# Reshaping a minibinder against a DUF4467 domain-containing protein

A binder for this site must cover hydrophobic side chains while accommodating the acidic residues beside them. The target, a DUF4467 domain-containing protein from Bacillaceae, presents a strand surface where aliphatic and aromatic residues are bordered by glutamates, along with a leucine-rich helix near its N-terminus.

Target sequence: MRFKPLVVLILSLSFLSACKDDYEKTKSIQKEKYDSAINQVIELENERLKSENKPEIKRNETGIVVYNKGELIWLLYYVDSKEVTATYQKENNKYVLLPAKEASDKIDEANEEYIENLGKK

Starting binder: SESLSEMTQILIQIRSLLQTEEFQEAKEEAKKDPEVKFILRYLRLEVRNFIKEYKRVVAENGDEDDEEYISADELEEILRLAQ

The predicted pose of the binder on its target:
């Protein structure tokens, strides 16, 4: 990983923050809030991967960012050691895959609220 | 109080990191590398959450104007640097 100093700092922040009761409560609340939406998006991506004859992904091995109070969910995973991203947008209680260009533009403007699985491949 | 002092030192280190050439290079790389973007989004989220917790701890100790603590204006600057 090319940016090891940043990763070390982030891990240090997570360790210190994890020792604070209110921070842990906030993380737990955010996980609970977005758990169903994340599972839906993982299921949708797996349906797409299956239709493309590609291996299934698992939530605990997928980088996940929830943006804008759940309006956007971004996935990062690997297929044959190549990075793959997918972005889903919430529309009427359902998630729809965004085209890559539109996803990139929307993610650039978005505010992250919950993140899973940094540093996993 | 000892915990608050440790948090203050961490914030000083965060501010320093956000002003480095390495961080600026990471921001440019994030435009084309999703893993770098993921790292920077995590950093930004963690900084925001840490500052929120810092403000809460300072308020609970009843000494928000103490010059030993990082001022509200400086905390906003750190948040801006992390953008």
């Amino acid at each position: 990983m090319r940016f090891k100093p940043l990763v070390v700092l982030i891990l240090s922040l997570s360790f210190l923050s994890a020792c604070k009761d209110d921070y842990e409560k906030t993380k737990s609340i955010q996980k609970e809030k977005y758990d169903s939406a994340i599972n839906q998006v993982i299921e949708l991506e797996n349906e797409r991967l299956k239709s493309e004859n590609k291996p299934e992904i698992k939530r605990n091995e997928t980088g996940i960012v929830v943006y804008n109070k759940g309006e956007l969910i971004w996935l990062l995973y690997y297929v044959d050691s190549k990075e793959v991203t997918a972005t889903y947008q919430k529309e009427n209680n359902k998630y729809v895959l965004l085209p890559a260009k539109e996803a990139s533009d929307k993610i650039d403007e978005a505010n992250e609220e919950y993140i899973e699985n940094l540093g996993k491949k | 109080s000892e915990s608050l002092s440790e948090m203050t030192q961490i914030l000083i280190q965060i501010r320093s990191l956000l002003q480095t050439e390495e961080f600026q290079e990471a921001k440019e790389e994030a435009k084309k590398d999703p893993e770098v973007k993921f790292i920077l989004r995590y950093l930004r989220l963690e900084v925001r959450n840490f500052i929120k917790e810092y403000k809460r701890v300072v308020a609970e100790n009843g000494d928000e104007d103490d010059e030993e603590y990082i001022s509200a204006d400086e905390l906003e600057e750190i948040l801006r640097l992390a953008q």

This 83-residue minibinder meets the target mainly through its third helix. Every structure and binding effect described here is computed rather than measured. Each design adds mutations to the working design, meaning the best one so far, and is compared with it.

## Design 1: Y42Q

Binder Tyr42, in helix 3, rests against target Ile10, Ile115 and Leu118. With glutamine in its place, predicted affinity falls sharply. No reliable bound structure emerges, so there are no new contacts to inspect, but the starting interface may depend on the ring to cover these hydrophobic residues. The starting sequence remains the working design.

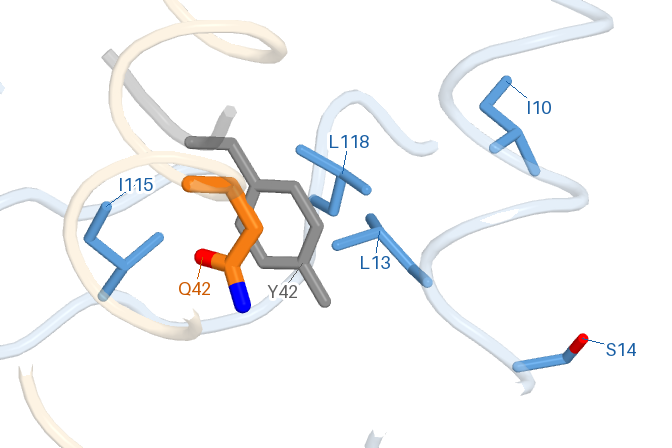
Y42Q, with the old side chain in gray, the new one in orange, and target residues including Ile10, Ile115 and Leu118 in blue. Only one of the repeated predictions is pictured each time, with dashes for its possible hydrogen bonds; the text follows the consensus of the predictions, so the two can differ.

## Design 2: R41I

Binder Arg41 lies against target Tyr67, forms a salt bridge with Glu112 and hydrogen-bonds to the backbone of Ile107 and Ala110. Isoleucine is predicted to weaken binding and is not kept. It touches target Val65, Trp74, Glu112 and Ile115, but this packing apparently does not repay the lost polar bonds, including one from binder Arg44 to target Ala110.

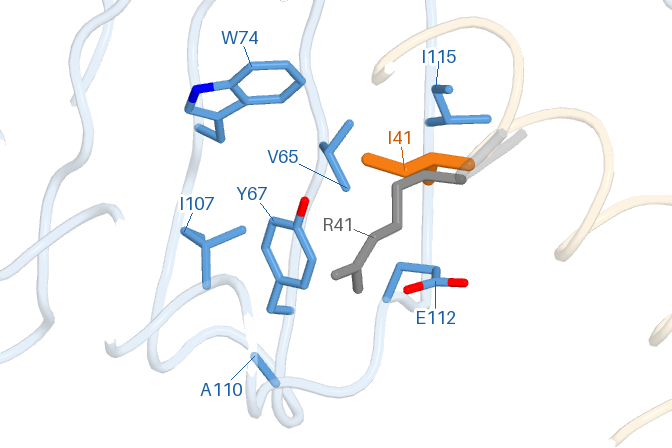
R41I among target Val65, Tyr67, Trp74 and Glu112.

## Design 3: K37R, Y42Q and L43F

In helix 3, binder Lys37 pairs with target Asp108, Tyr42 covers Ile10, Ile115 and Leu118, and Leu43 also meets Ile10. Predicted binding is greatly reduced, and the set is discarded. The complex cannot be modelled with confidence. Y42Q did the same alone, so little can be learned about its companions.

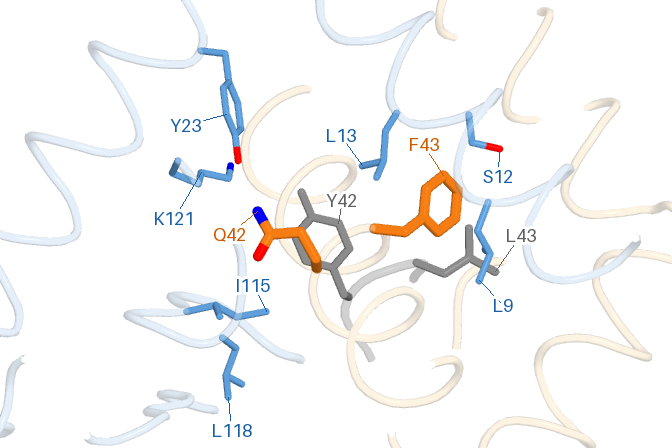
Y42Q and L43F near target Leu9, Leu13, Ile115 and Leu118.

## Design 4: R41A, L43F and N49F

Binder Arg41 holds its polar network around target Glu112, Leu43 touches target Ile10, and Asn49 only grazes target Tyr23. The modelled interface improves, and all three mutations enter the working design.

Ala41 sits against target Val65 and Glu112, Phe43 meets Leu9, and Phe49 covers Tyr23 and Thr26. Binder Pro34 gains packing with target Trp74, Leu76 and Glu83, although Lys37 loses its salt bridge. The small alanine may let the helix settle while the rings bury more surface, but no single mutation can be credited.

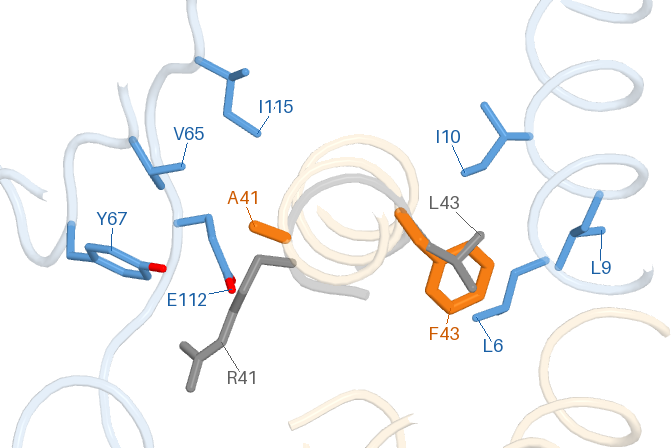
R41A and L43F with target Leu9, Ile10, Val65 and Glu112.

## Design 5: L17F, A26L and L45V

Binder Leu17 in helix 1 and Ala26 in helix 2 have no consistent partners now, whereas Leu45 lies along target Glu112 through Ile115. Predicted binding is unchanged, so the working design stands. Phe17 reaches target Pro5 and Leu9, and Leu26 reaches Phe3 and Leu6, but the shorter Val45 gives up Tyr114 and Ile115. Gains and losses may cancel.

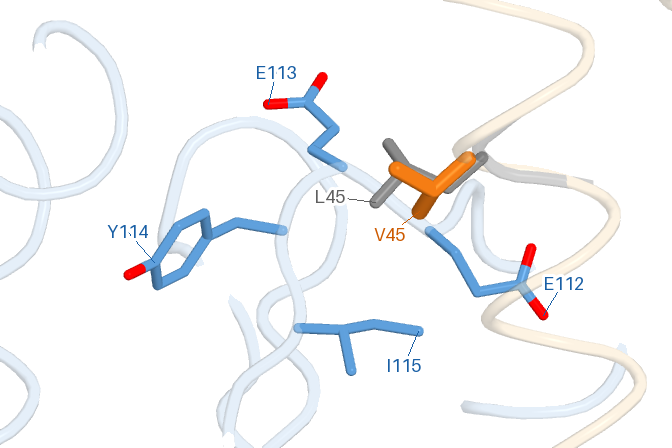
L45V beside target Glu112, Glu113, Tyr114 and Ile115.

## Design 6: L45F, E46A and F49I

Binder Leu45 lines the same target strand, Glu46 touches target Leu13 and hydrogen-bonds to Tyr23, and Phe49 covers Tyr23 and Thr26. Predicted affinity holds about level, and none is adopted. Phe45 adds target Tyr23, Ala46 meets Phe15 and Leu16, and Ile49 retains both partners. The extra packing may be offset by losing the hydrogen bond and binder Arg56's salt bridge to target Asp22.

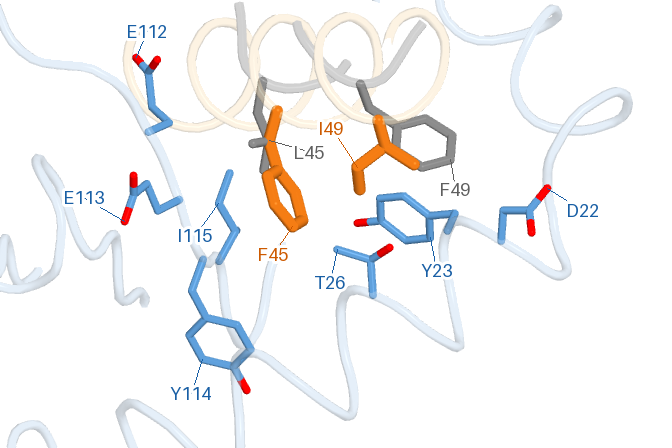
L45F and F49I with target Tyr23, Thr26 and Glu112 through Ile115.

## Design 7: E53Q

Binder Glu53 sits against target Asp22, bringing two negative charges together. Neutral glutamine leaves predicted binding essentially unchanged and is not kept. It only brushes Asp22, which binder Phe49 now contacts. The repulsion probably costs little, perhaps because water screens it.

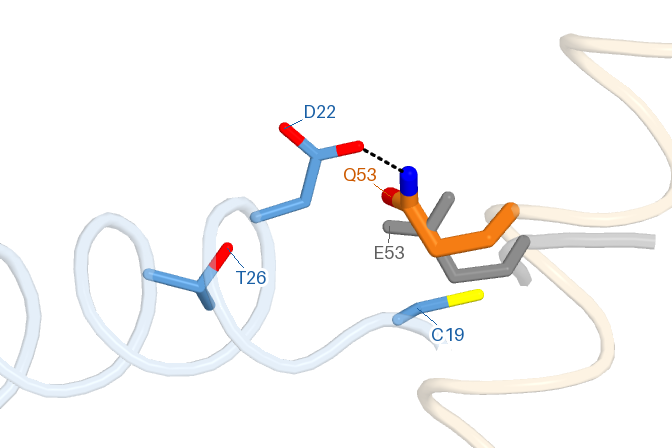
E53Q near target Cys19, Asp22 and Thr26.

## Design 8: E35K, F43Y and R48L

Binder Glu35 hydrogen-bonds to target Tyr78 near Glu83, Phe43 touches target Leu9, and Arg48 hydrogen-bonds to target Asn111. The modelled interface deteriorates severely, and the set is dropped. Lys35 rests on target Tyr78 and Glu83, Tyr43 lies among Leu9, Leu13 and Leu16, and Leu48 scarcely reaches Glu112. Lost hydrogen bonds and a hydroxyl in greasy surroundings are plausible costs that cannot be separated here.

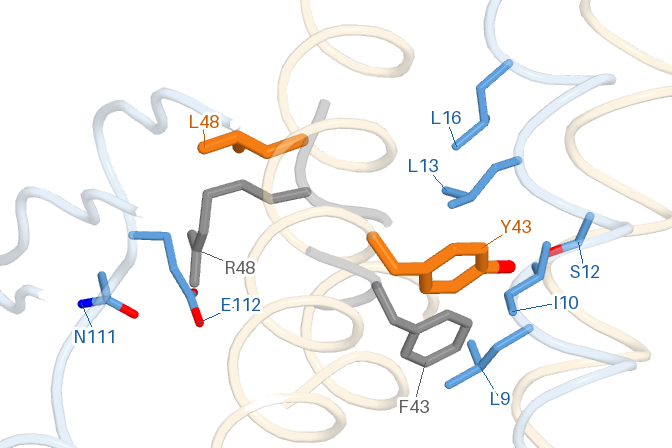
F43Y and R48L with target Leu9, Leu13, Leu16, Asn111 and Glu112.

## Design 9: I39S, F50P and R56F

Binder Ile39 grazes target Leu118, Phe50 has no regular partner, and Arg56 pairs with target Asp22. These mutations are expected to reduce affinity greatly and are rejected. No dependable binding arrangement is found. Proline may disrupt helix 3, since it cannot donate a backbone hydrogen bond, though losing the isoleucine or the salt bridge could also matter.

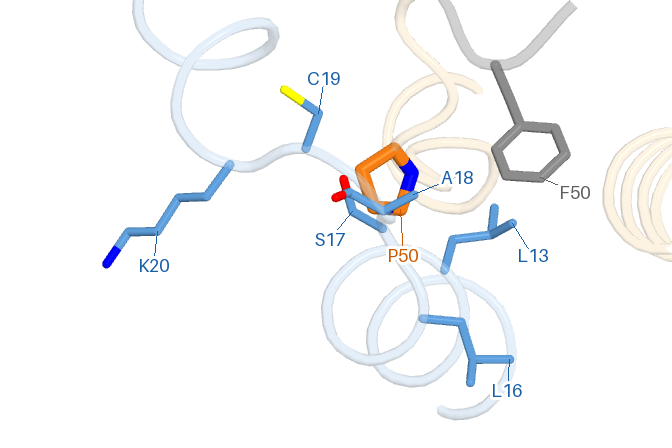
F50P laid onto the earlier design's pose, near target Leu13, Leu16 and Cys19.

## Design 10: Y42Q

In the current working design, binder Tyr42 contacts target Ile115 and Leu118 but no longer Ile10. With glutamine, predicted affinity rises, and the mutation is carried forward.

Gln42 keeps both contacts and adds a hydrogen bond to target Tyr23. Binder Ile14 and Glu46 gain target Phe15, and Phe49 gains Cys19. The same mutation sharply lowered predicted affinity in design 1, so the changes from design 4 have probably positioned the helix where an amide can find a partner. A mutation's effect depends on its background.

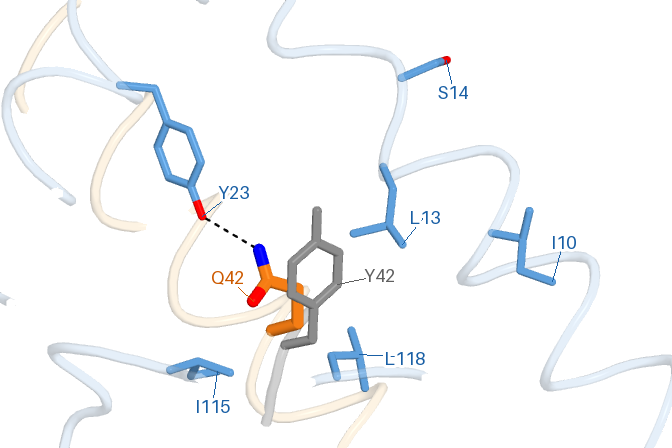
Y42Q with target Tyr23, Ile115 and Leu118.

## Design 11: F38M

Binder Phe38 nestles among target Gly63, Val65, Trp74, Leu76, Ile115, Asn117 and Leu118. Methionine makes little difference to predicted binding, and phenylalanine stays. Met38 loses Leu76, Ile115 and Asn117, but its flexible hydrophobic chain seems to fill enough of the space.

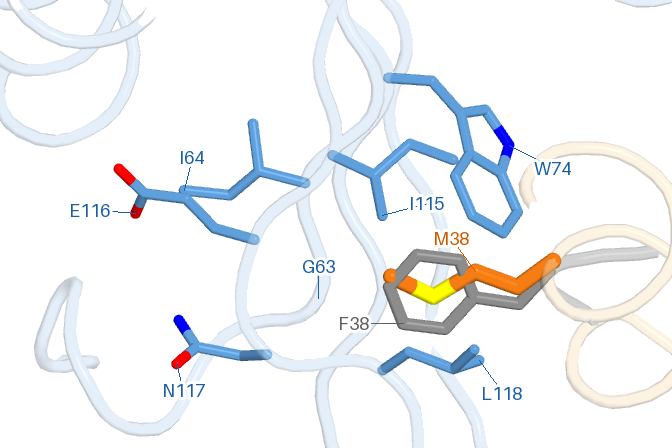
F38M among target Gly63, Trp74, Ile115 and Leu118.

## Design 12: E53H

Binder Glu53 still faces the like charge of target Asp22. Predicted affinity is about the same with histidine, which is not adopted. His53 touches target Cys19, while binder Arg48 loses its hydrogen bond to target Asn111. As with glutamine, removing this charge appears to offer little.

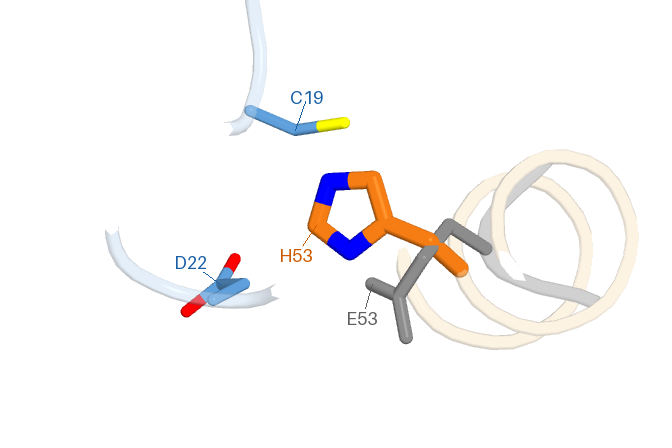
E53H beside target Cys19 and Asp22.

## Design 13: I10T, E22K and E35R

Binder Ile10 in helix 1 touches target Phe15, Glu22 in helix 2 skims target Lys4, and Glu35 bonds to target Tyr78 near Glu83. Predicted binding is unchanged, as is the working design. Thr10 keeps Phe15, Lys22 grazes target Pro5, and Arg35 lies against Glu83 without the Tyr78 bond. Binder Glu29 gains a salt bridge to target Arg2, which may help balance that loss.

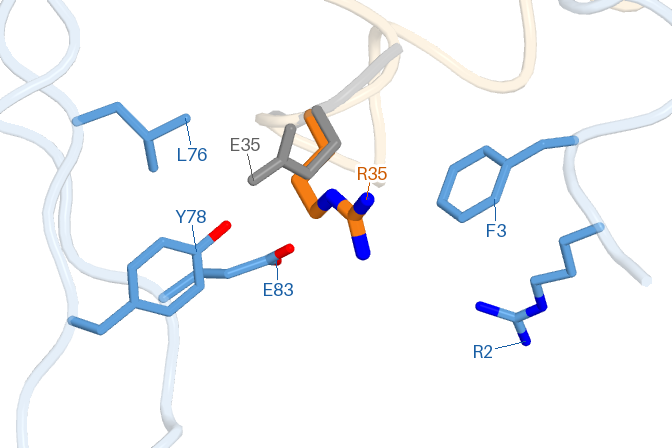
E35R near target Arg2, Tyr78 and Glu83.

## Design 14: D33S

Binder Asp33, in the loop before helix 3, pairs with target Arg2 but also lies near Glu83. Serine is expected to leave affinity much as it was and is not kept. It has no lasting contact, while binder Glu35 gains a backbone hydrogen bond to target Glu83 and a salt bridge to Lys121. Removing an attraction and a repulsion together may be an even trade.

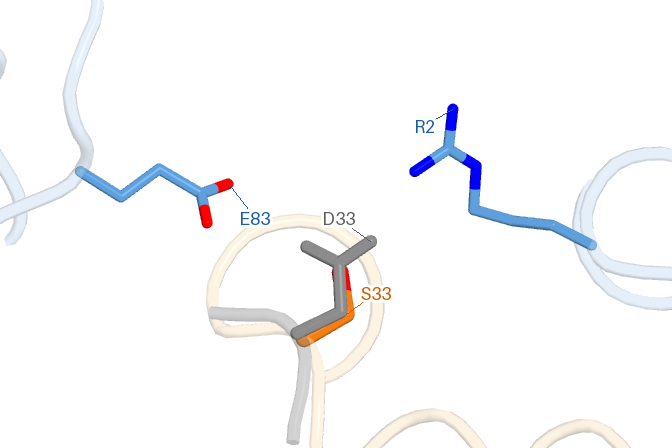
D33S with target Arg2 and Glu83.

## Design 15: E35W

Binder Glu35 hydrogen-bonds to target Tyr78 while sitting close to acidic Glu83. With tryptophan, the modelled interface neither improves nor deteriorates, so glutamate remains. Trp35 leans on target Lys121 instead. New packing and relief from repulsion may compensate for the missing bond.

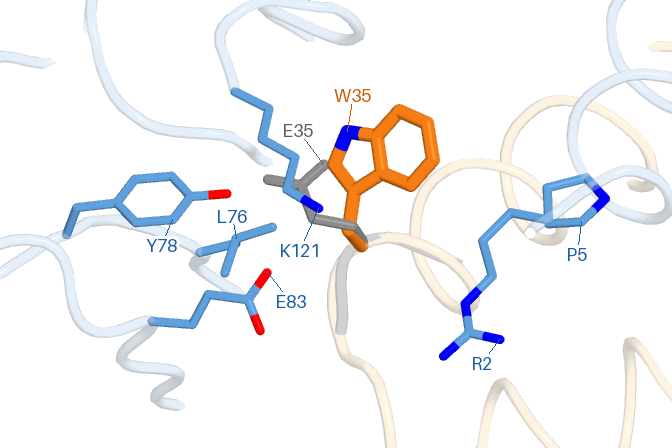
E35W near target Tyr78, Glu83 and Lys121.

## Design 16: F43T

Binder Phe43 now rests on target Phe15. Predicted affinity hardly moves with threonine, which is set aside. Thr43 makes only glancing contact with target Ile10 and Leu11, suggesting that the ring contributes little in this background.

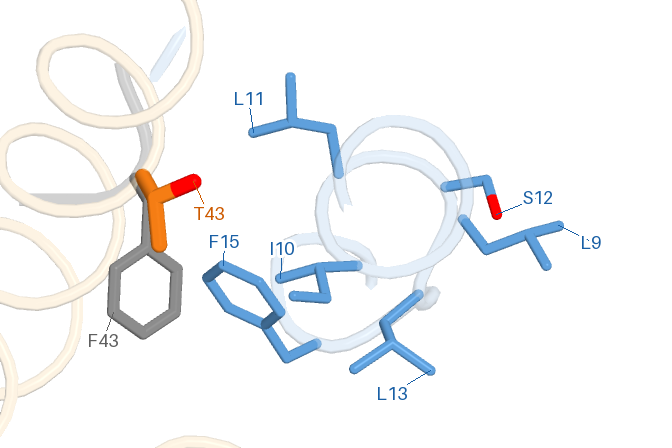
F43T beside target Ile10, Leu11 and Phe15.

## Design 17: K37Q

Binder Lys37, without its original salt bridge, lies against target Trp74 and Ile107. Glutamine is predicted to strengthen binding and joins the working design. Gln37 retains only Trp74, so the contacts do not explain the gain. One possibility is that a neutral amide is easier to place against this hydrophobic surface than an unpaired charge.

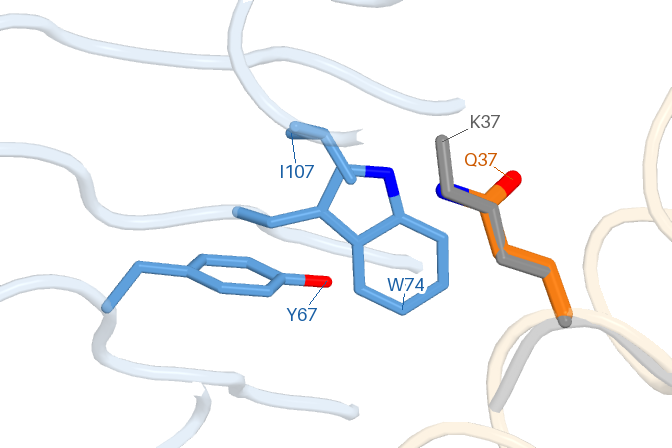
K37Q with target Tyr67, Trp74 and Ile107.

## Design 18: E6K, D33Q and F50Y

Binder Glu6 in helix 1 has no stable target partner, Asp33 sits near target Glu83, and Phe50 now contacts target Phe15, Leu16 and Cys19. Predicted binding is reduced, and the set is discarded. Lys6 remains unengaged, Gln33 brushes Glu83, and Tyr50 keeps only Phe15. Binder Arg48 also loses its bond to the target Glu112 backbone. The added hydroxyl may suit this nonpolar patch poorly, although F50Y is not tested alone.

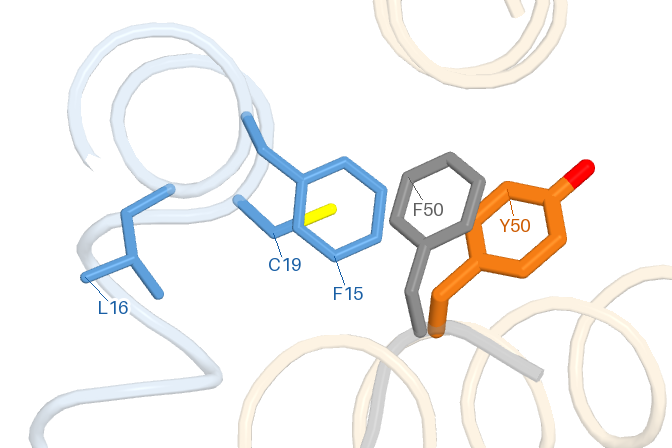
F50Y against target Phe15, Leu16 and Cys19.

## What the target wants from a binder

Design 17 is the best overall, carrying K37Q, R41A, Y42Q, L43F and N49F. Its predicted binding is greatly improved over the start, and its interface is modelled with confidence.

Final binder: SESLSEMTQILIQIRSLLQTEEFQEAKEEAKKDPEVQFILAQFRLEVRFFIKEYKRVVAENGDEDDEEYISADELEEILRLAQ

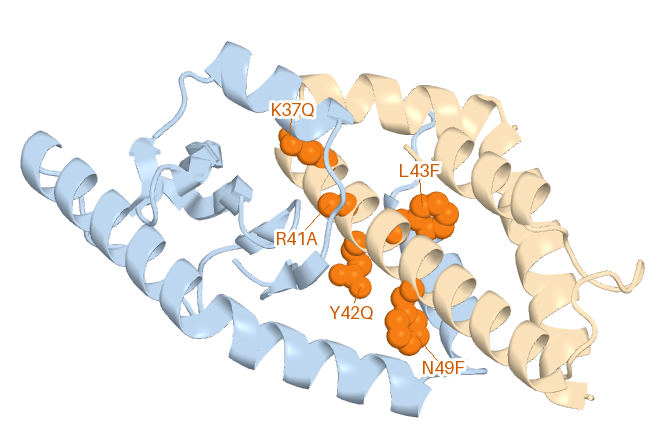
The final complex, with the target in pale blue, the binder in pale orange and the mutated side chains as orange spheres.

The predictions favor a third helix that spans two hydrophobic regions. On the target's strands, binder Pro34, Phe38 and Leu45 provide the packing, with methionine tolerated at 38. On its helical side, binder Phe49 and Phe50 cover the surface from Phe15 to Thr26. Polar bonds complete the interface: binder Gln42 engages target Tyr23, while Arg44 and Arg48 pair with target Glu112.

The models prefer neutral glutamine at binder position 37, and favor it at 42 only once Ala41, Phe43 and Phe49 have arrived as a group. Positions 33, 35 and 53 accept substitutions, but removing their like charges brings no predicted gain, and position 43 can do without its ring. The predictions argue against isoleucine at 41 and, less certainly because these changes came in combinations, against proline within helix 3, tyrosine at 43 or 50, and the loss of Arg48.